# Substitutions at the interface of a nanobody and a PqqD family protein

The starting design was a nanobody of 114 residues, directed against a PqqD family protein from Actinomycetota. All structures and effects on binding described here came from computational prediction, and none was measured.

Target sequence: MQGLPTLAAMAAHPAQVPRLDITETDDGLVVFQPETRRVHHLNVTAALIFELCTGANSDEQIVALVQQAFGLDEAPTAEVATVMASLRAEQLIA

Starting nanobody: DVQLQESGGGLVQAGGSLRLSCAASGSILSFFVVGWWRQAPGKEREFVARILVGRITELADSVKGRFTISIDSAENTLALQMNRLKPEDTAVYYCFARSYGSYWGQGTQVTVSS

Predicted complex (target, then binder):
Amino acid sequence: MQGLPTLAAMAAHPAQVPRLDITETDDGLVVFQPETRRVHHLNVTAALIFELCTGANSDEQIVALVQQAFGLDEAPTAEVATVMASLRAEQLIA
Amino acid sequence: DVQLQESGGGLVQAGGSLRLSCAASGSILSFFVVGWWRQAPGKEREFVARILVGRITELADSVKGRFTISIDSAENTLALQMNRLKPEDTAVYYCFARSYGSYWGQGTQVTVSS
């Protein structure tokens, strides 16, 4: 039987919230969020994950892209999940 | 230390085309982000187009349908094909790359005359 997509494949496709002020830095991004008036510093890893939140990638696709980018032997599922949770809690992605 | 070198800028009539190229001293596919930003006189530098992890392309709304970004892995270059150019596209265009550090080229002038 052709199976249903995995829960991972059915996962939400996270996307940056609109109208953020994003500035490139030497070691990541600075994101100013006018709605909350907060400044967020994203290191290299968090910056990449945030940038991959385009609305076109599932959580699993983001994990695979991060694994590829950093040349990791193991999929960084837990690490990406932690960063994603922080970005959602700070209302930088939806 | 990464070096980025743009080429292909120049003067072109409105409606014309130009192709920009950026050569990198390291493997262009090793960067998390490669792209093009531009700065017109008296304006802030603005995003034009980028490729994430060698696979995901994004273009600014103002250039969608007119510009195409690509990587030539054999030549190790990043390219920006610019079609149907408008005077508003006049700017210095900068190649940008980010991995553990951020790197900018020196820029190439694009001037679009009416």
């Amino acid at each position: 039987m052709q199976g249903l997509p995995t829960l991972a494949a059915m996962a939400a496709h996270p996307a940056q919230v609109p109208r953020l002020d994003i500035t490139e830095t030497d070691d990541g991004l600075v994101v100013f969020q006018p709605e909350t008036r907060r400044v967020h510093h994203l290191n290299v890893t968090a910056a990449l994950i945030f940038e991959l939140c385009t609305g076109a990638n599932s959580d699993e696709q983001i994990v695979a892209l991060v694994q590829q980018a950093f040349g990791l032997d193991e999929a960084p599922t837990a690490e990406v999940a932690t960063v994603m949770a922080s970005l959602r809690a700070e209302q930088l992605i939806a | 230390d990464v070096q980025l070198q743009e080429s292909g800028g120049g003067l072109v009539q409105a409606g014309g085309s130009l192709r920009l190229s950026c050569a990198a001293s390291g493997s262009i596919l090793s960067f998390f982000v490669v792209g093009w930003w531009r700065q017109a006189p008296g304006k802030e530098r603005e995003f034009v187009a980028r490729i994430l992890v060698g696979r995901i392309t994004e273009l600014a709304d103002s250039v969608k349908g007119r510009f195409t970004i690509s990587i030539d892995s054999a030549e190790n270059t990043l390219a920006l094909q610019m079609n149907r150019l408008k005077p508003e596209d006049t700017a210095v265009y900068y190649c940008f790359a980010r991995s553990y550090g951020s790197y900018w080229g020196q820029g190439t002038q694009v001037t679009v005359s009416s």

Residues are numbered sequentially along each chain, without an antibody numbering scheme.

The nanobody sat across a helical, largely hydrophobic surface. F32, in CDR1, rested against target V44, L48, A69 and F70. In CDR2, L52 met target E51 and L52, V53 and R55 lay against target L65 and hydrogen-bonded to Q68, and R50 formed a salt bridge with target E51. In CDR3, R98 paired with target E24 and E51, F96 leaned on E24, Y100 touched F70, and S102 hydrogen-bonded to the backbone of T25.

Each candidate was made from, and compared with, the best design so far, called the parent. Substitutions always refer to the binder.

## 1. L52P and F96H

Together, L52P and F96H greatly decreased the predicted affinity. The candidate could not be placed reliably on the target, so its contacts are unknown. Proline may have distorted CDR2 while removing the leucine that met target E51 and L52, but its effect could not be separated from that of histidine, which replaced the ring beside target E24.

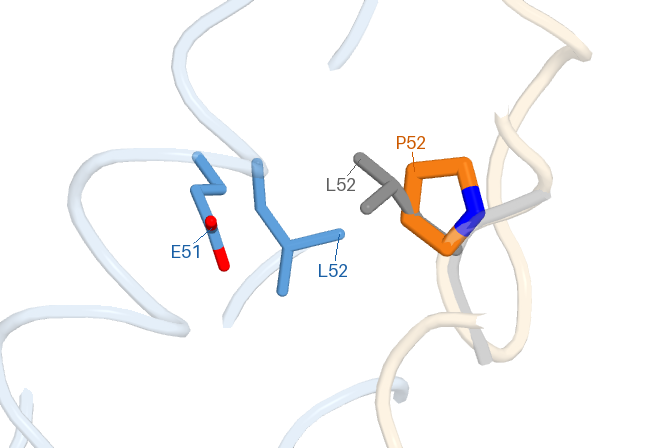
L52P laid onto the parent's pose near target E51 and L52, with the old side chain gray, the new one orange and target residues blue. Here and below, any dashes link polar atoms that lie close in one sampled model; the text counts only contacts that most of the models share.

## 2. G54Y

The G54Y variant was predicted to bind less strongly than the parent. Glycine had made no lasting contact, whereas tyrosine reached target Q68, and binder I56 now met target L65. These added contacts did not explain the decline.

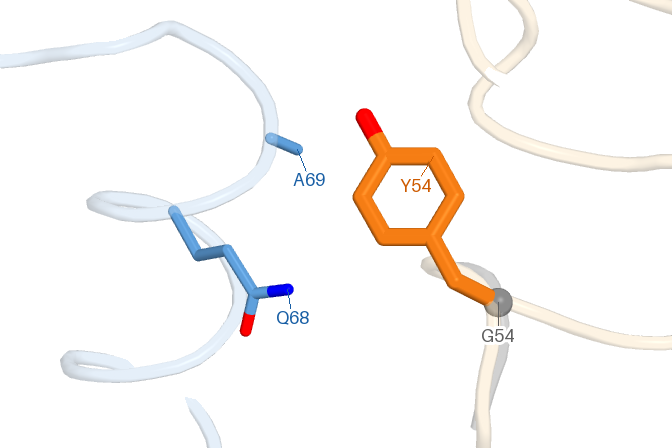
G54Y beside target Q68 and A69.

## 3. F32D and S99D

Modelled with the target, the F32D and S99D variant appeared to be a weaker binder. D32 kept only target L48, giving up V44, A69 and F70, while position 99 still just grazed V44. Binder R55 also left target L65, though R98 reached V44 and W104 reached E24. A short, charged side chain on a hydrophobic patch was the likely liability, but neither substitution was tested alone.

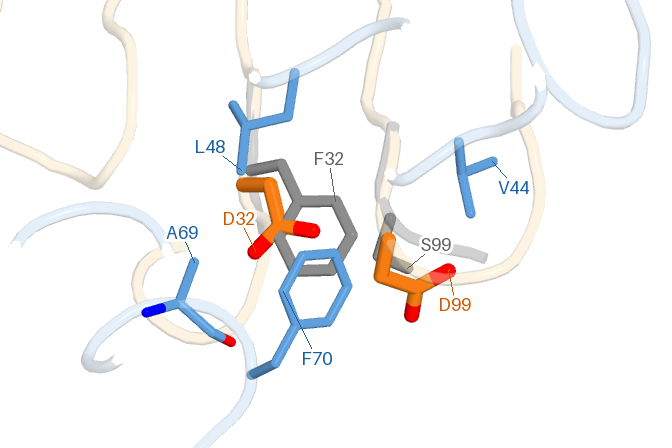
F32D and S99D with target V44, L48, A69 and F70.

## 4. F96K

For F96K, the predicted binding outlook was neutral. Lysine replaced the ring's contact with target E24 by a salt bridge. Binder I56 and Y100 gained hydrophobic contacts, while S102 lost its hydrogen bond to target T25. Position 96 apparently accepted either way of meeting the glutamate, and the parent was retained.

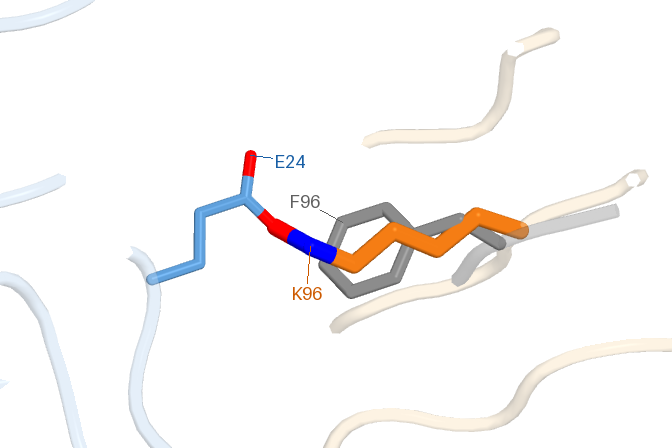
F96K beside target E24.

## 5. S99Y and Y100F

With S99Y and Y100F, predicted binding was preserved. Y99 only brushed target V44, as serine had, F100 kept the contact with target F70, and binder W104 reached target E24. The hydroxyl at position 100 seemed dispensable in this pairing, but neither substitution was carried forward.

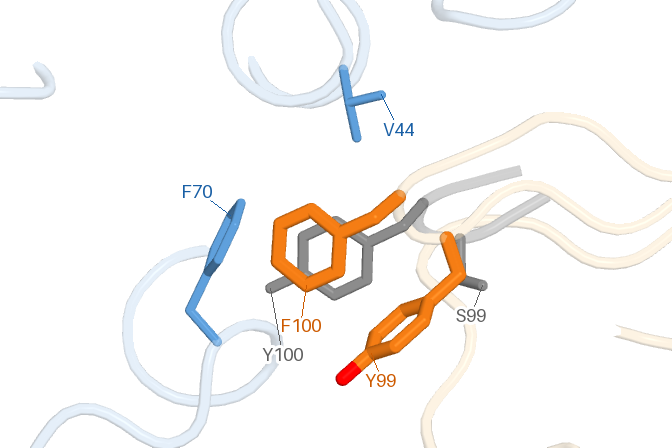
S99Y and Y100F near target V44 and F70.

## 6. F32Y

F32Y decreased the computed affinity. Tyrosine touched the same target residues as phenylalanine, V44, L48, A69 and F70. However, binder Y100 lost its contact with F70, while I56 gained one with L65. In this parent, the added hydroxyl may have disturbed how the binder's two rings shared F70.

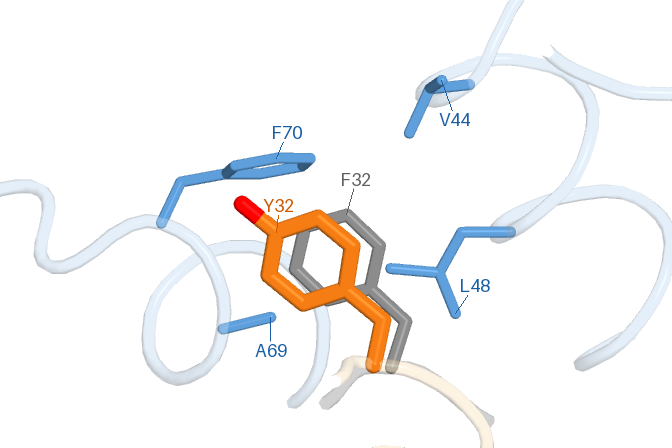
F32Y with target V44, L48, A69 and F70.

## 7. F32L and R50F

The variant carrying F32L and R50F was predicted to bind far less strongly than the parent. No dependable complex emerged. The pair removed both the ring on the hydrophobic patch and the arginine paired with target E51, and either loss could have contributed.

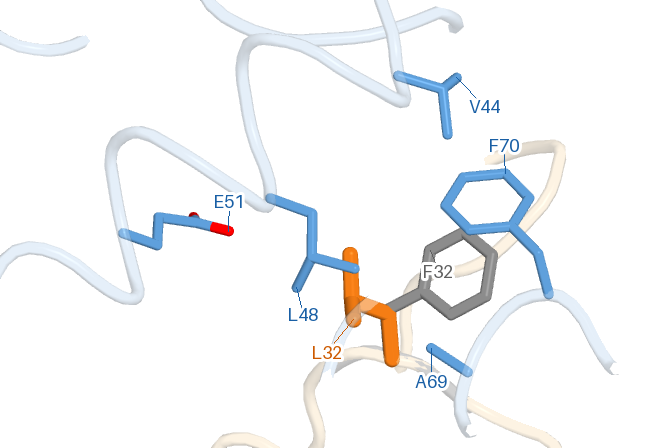
F32L laid onto the parent's pose near target V44, L48, E51, A69 and F70.

## 8. V33K

In the modelled complex, the V33K variant was seemingly a stronger binder. Valine, in CDR1, had scarcely reached target E51. Lysine lay along that residue and formed salt bridges with both E51 and E24. Its length and positive charge probably suited a site flanked by acidic side chains. This candidate became the parent.

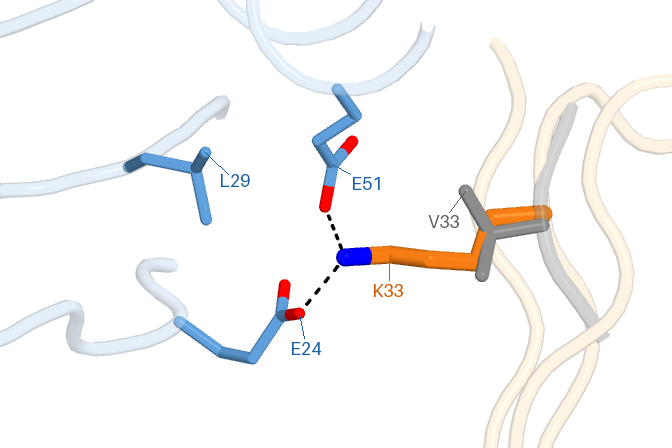
V33K with target E24, L29 and E51.

## 9. S99V and S102Y

The predicted outlook for S99V with S102Y was negative. V99 lost touch with target V44, and Y102 moved against target E24, abandoning serine's backbone hydrogen bonds to T25 and D26. Binder R98 took up those backbones but released target E51, F96 left E24, and Y100 shifted from F70 to V44. The bulky tyrosine may have displaced CDR3, although valine could share the blame.

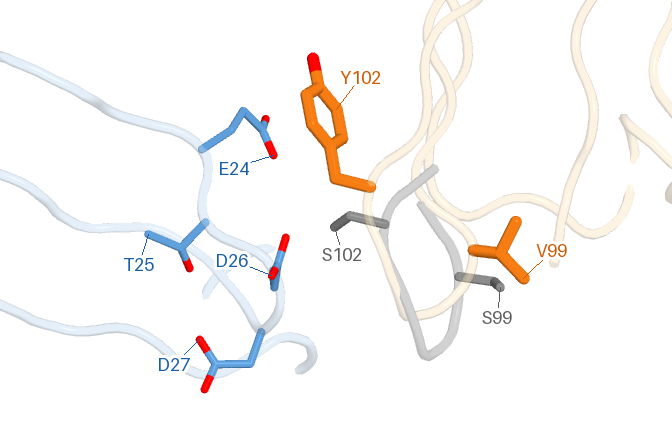
S99V and S102Y near target E24, T25, D26 and D27.

## 10. S102A

S102A enhanced predicted binding. Alanine only skimmed target T25 and D26, and binder R98 took over hydrogen bonding to their backbones. R98 gave up target E51, which K33 and R50 still engaged, and F32 lost target L48. A small residue perhaps let R98 settle against this target loop without the disruption seen in candidate 9. This candidate became the parent, carrying V33K and S102A.

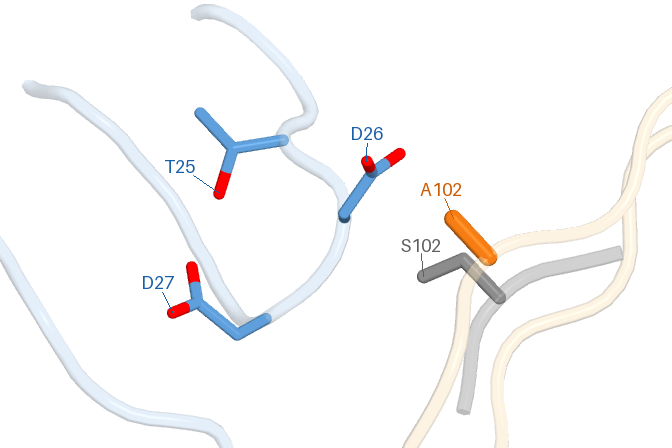
S102A beside target T25, D26 and D27.

## 11. R50Y

R50Y left the predicted affinity essentially unchanged. Tyrosine made only glancing contact with target E51, where arginine had formed a salt bridge, and binder R98 lost its hydrogen bond to target D26. With K33 also paired to E51, the charge at position 50 may have been redundant. The parent was retained.

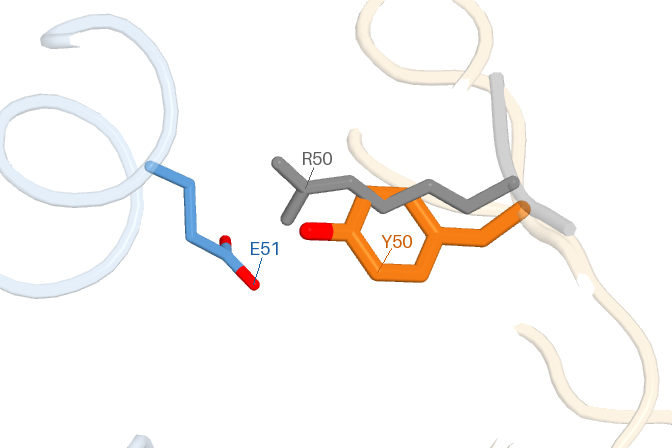
R50Y beside target E51.

## 12. K33V and R55G

The variant with K33V and R55G was expected to bind less strongly than the parent. Valine gave up the salt bridges to target E24 and E51, although binder R98 returned to E51. Glycine removed a hydrogen bond to target Q68, and neighbouring V53 lost target L48, L65 and its own hydrogen bond to Q68. The result agreed with the value of K33, but the changes in CDR2 may also have mattered.

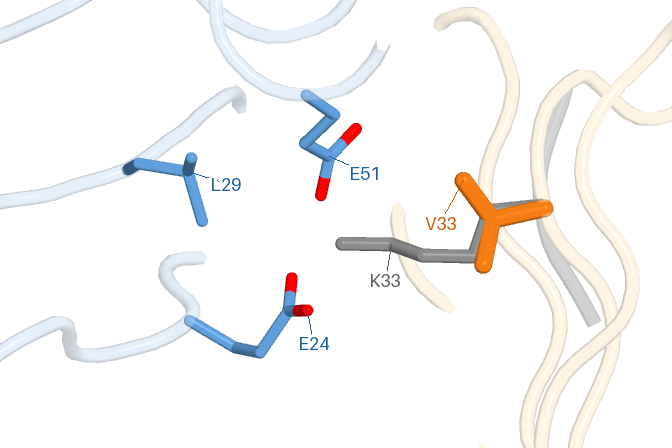
K33V with target E24, L29 and E51.

## 13. F32Y and R50Y

Modelled in complex, the F32Y and R50Y variant seemed no different from the parent as a binder. Y32 kept target V44, A69 and F70 and reached L48, which binder V53 released, while Y50 hardly met target E51. Unlike in candidate 6, binder Y100 stayed on F70, suggesting that the cost of tyrosine at 32 depended on its surroundings. Neither substitution was kept.

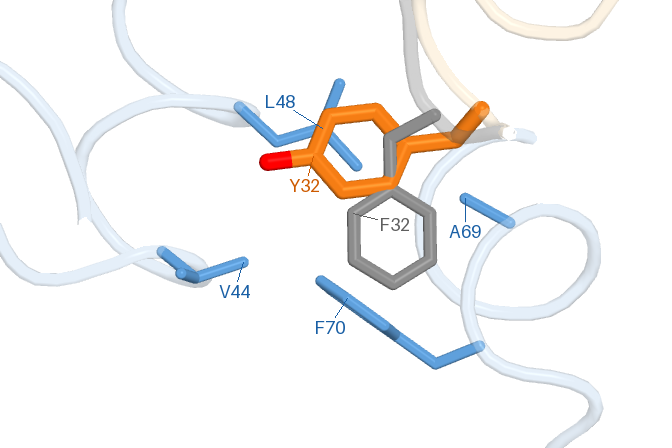
F32Y with target V44, L48, A69 and F70.

## 14. L52P

For L52P alone, the predicted outlook was strongly negative. Proline held neither target E51 nor target L52. Binder R50 lay less closely against E51, and V53 lost target L48 and its backbone hydrogen bond to Q68. Because proline restricts the backbone, it probably reshaped CDR2 as well as removing a hydrophobic contact. This could also account for candidate 1.

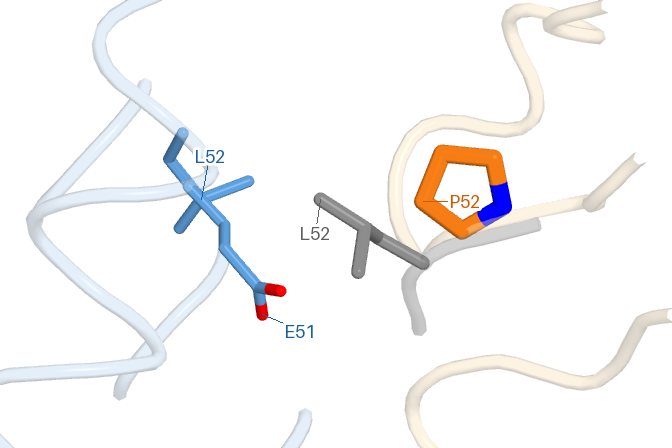
Binder L52P near target E51 and L52.

## 15. R98H

R98H sharply diminished predicted binding. Arginine had formed a salt bridge with target E24, rested on G28, and hydrogen-bonded to the backbones of T25, D26 and G28. Histidine kept only the bond to T25, and binder I56 left target L65. Shorter and mostly uncharged, histidine presumably could not replace a guanidinium group, which donates hydrogen bonds in several directions at once.

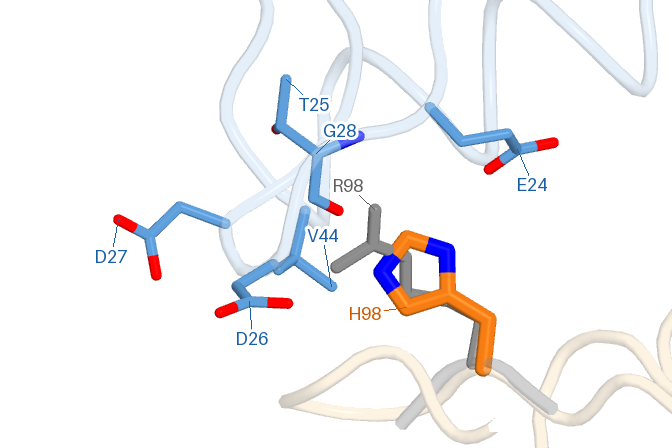
R98H with target E24, T25, D26, D27, G28 and V44.

## 16. K33H and S99I

K33H together with S99I greatly lowered the computed affinity. The modelled arrangement was too uncertain for contacts to be assigned. Histidine was unlikely to reproduce lysine's salt bridges to target E24 and E51, but the branched isoleucine in CDR3 may also have interfered.

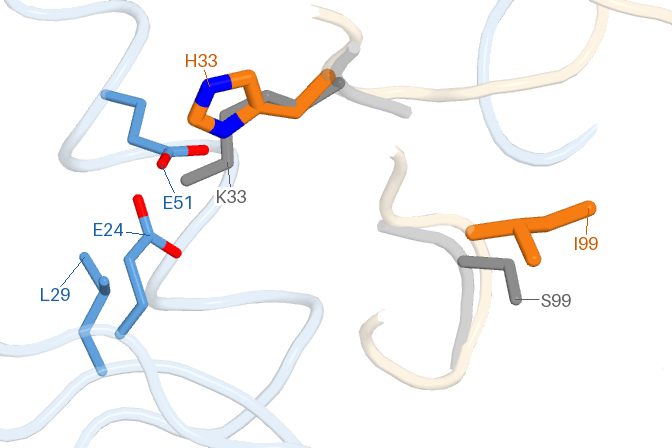
K33H and S99I, shown with target E24, L29 and E51.

## 17. V53I

The V53I variant was predicted to bind about as strongly as the parent. Isoleucine kept target L65 but lost L48 and the backbone hydrogen bond to Q68. Binder L52 picked up L48, while R50 loosened against target E51 and I56 left L65. The larger side chain seemed merely to redistribute contacts, and it was not kept.

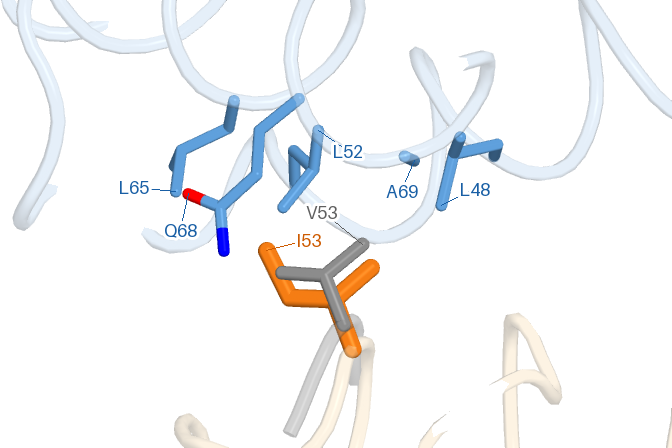
V53I with target L48, L52, L65, Q68 and A69.

## 18. R50Y and G54Y

The modelled variant with R50Y and G54Y appeared to be a stronger binder. Y50 gave up the salt bridge to target E51, and Y54 lay against target Q68. Binder F32 and L52 both gained target L48, while V53 left L48 and exchanged its hydrogen bond to Q68 for close packing.

R50Y alone had been neutral in this parent, and G54Y had been unfavorable in the starting design. The benefit of Y54 therefore seemed to depend on Y50, the earlier substitutions, or both. This candidate became the parent.

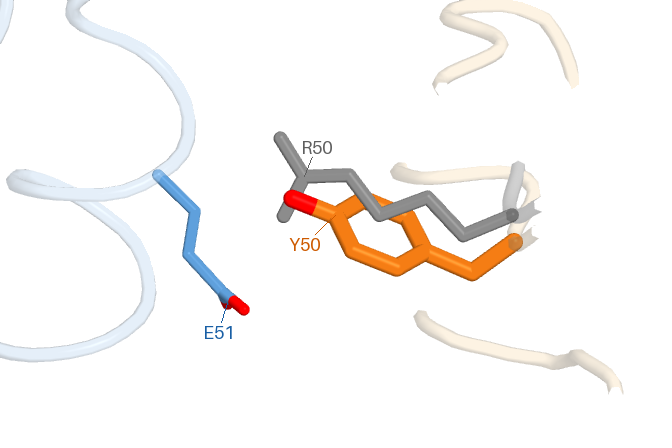
R50Y beside target E51.

## 19. Y50Q

The predicted outlook for Y50Q was negative. Glutamine formed a hydrogen bond with target E51, which tyrosine had only brushed, so the contacts did not explain the loss. The ring may instead have supported the shape of CDR2. Y50 was retained.

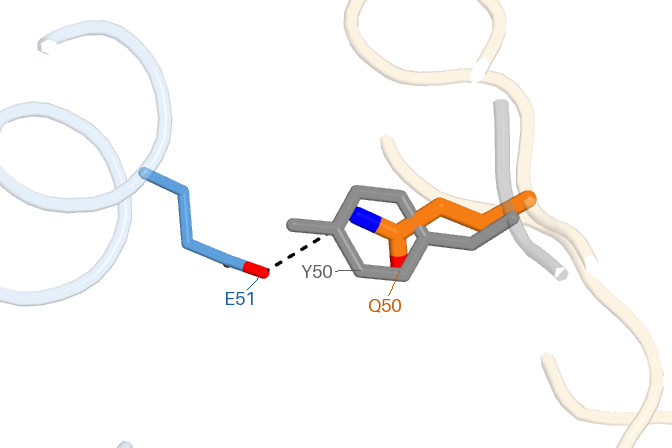
Y50Q beside target E51.

## The resulting design

Candidate 18 was the best overall, carrying V33K, R50Y, G54Y and S102A. It was predicted to bind far more strongly than the starting design, and its interface was modelled with confidence.

Final nanobody: DVQLQESGGGLVQAGGSLRLSCAASGSILSFFKVGWWRQAPGKEREFVAYILVYRITELADSVKGRFTISIDSAENTLALQMNRLKPEDTAVYYCFARSYGAYWGQGTQVTVSS

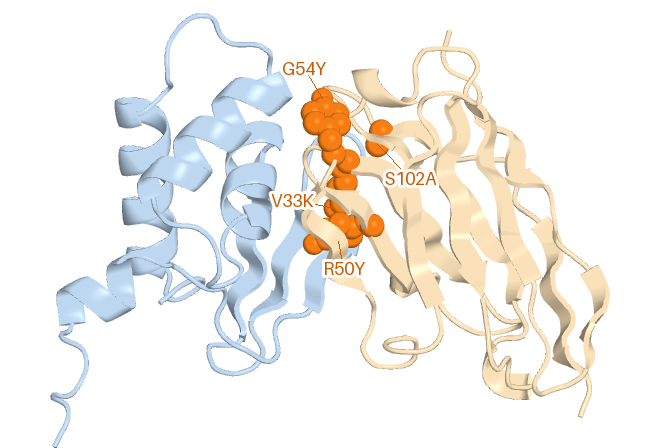
The final complex, with the target pale blue, the binder pale orange and side chains that differ from the start as orange spheres.

## What the predictions favor against this target

On the acidic side of the site, the predictions favor long, positively charged side chains: K33 between target E24 and E51, and R98 joining E24 to the backbone of T25, D26 and G28. Alanine at 102 suits the edge of that loop. Binder F96 and framework W37 also flank E24, and lysine was tolerated at 96.

On the helical surface, they favor hydrophobic side chains: F32 against target V44, L48, A69 and F70, an aromatic ring at 100 beside F70, leucine at 52 against target L48 and L52, and valine or isoleucine at 53 against L65, supported by I56. Tyrosines at 50 and 54 are favored as a pair, with Y54 against target Q68, although neither helped when introduced alone.

They argue most clearly against proline at 52 and histidine at 98, and also against glutamine in place of Y50. Losing the ring at 32, replacing K33 and enlarging 102 all accompanied weaker predicted binding, though only in double substitutions. A new salt bridge or hydrogen bond was not enough in itself, so each substitution is best judged together with its effect on neighbouring residues.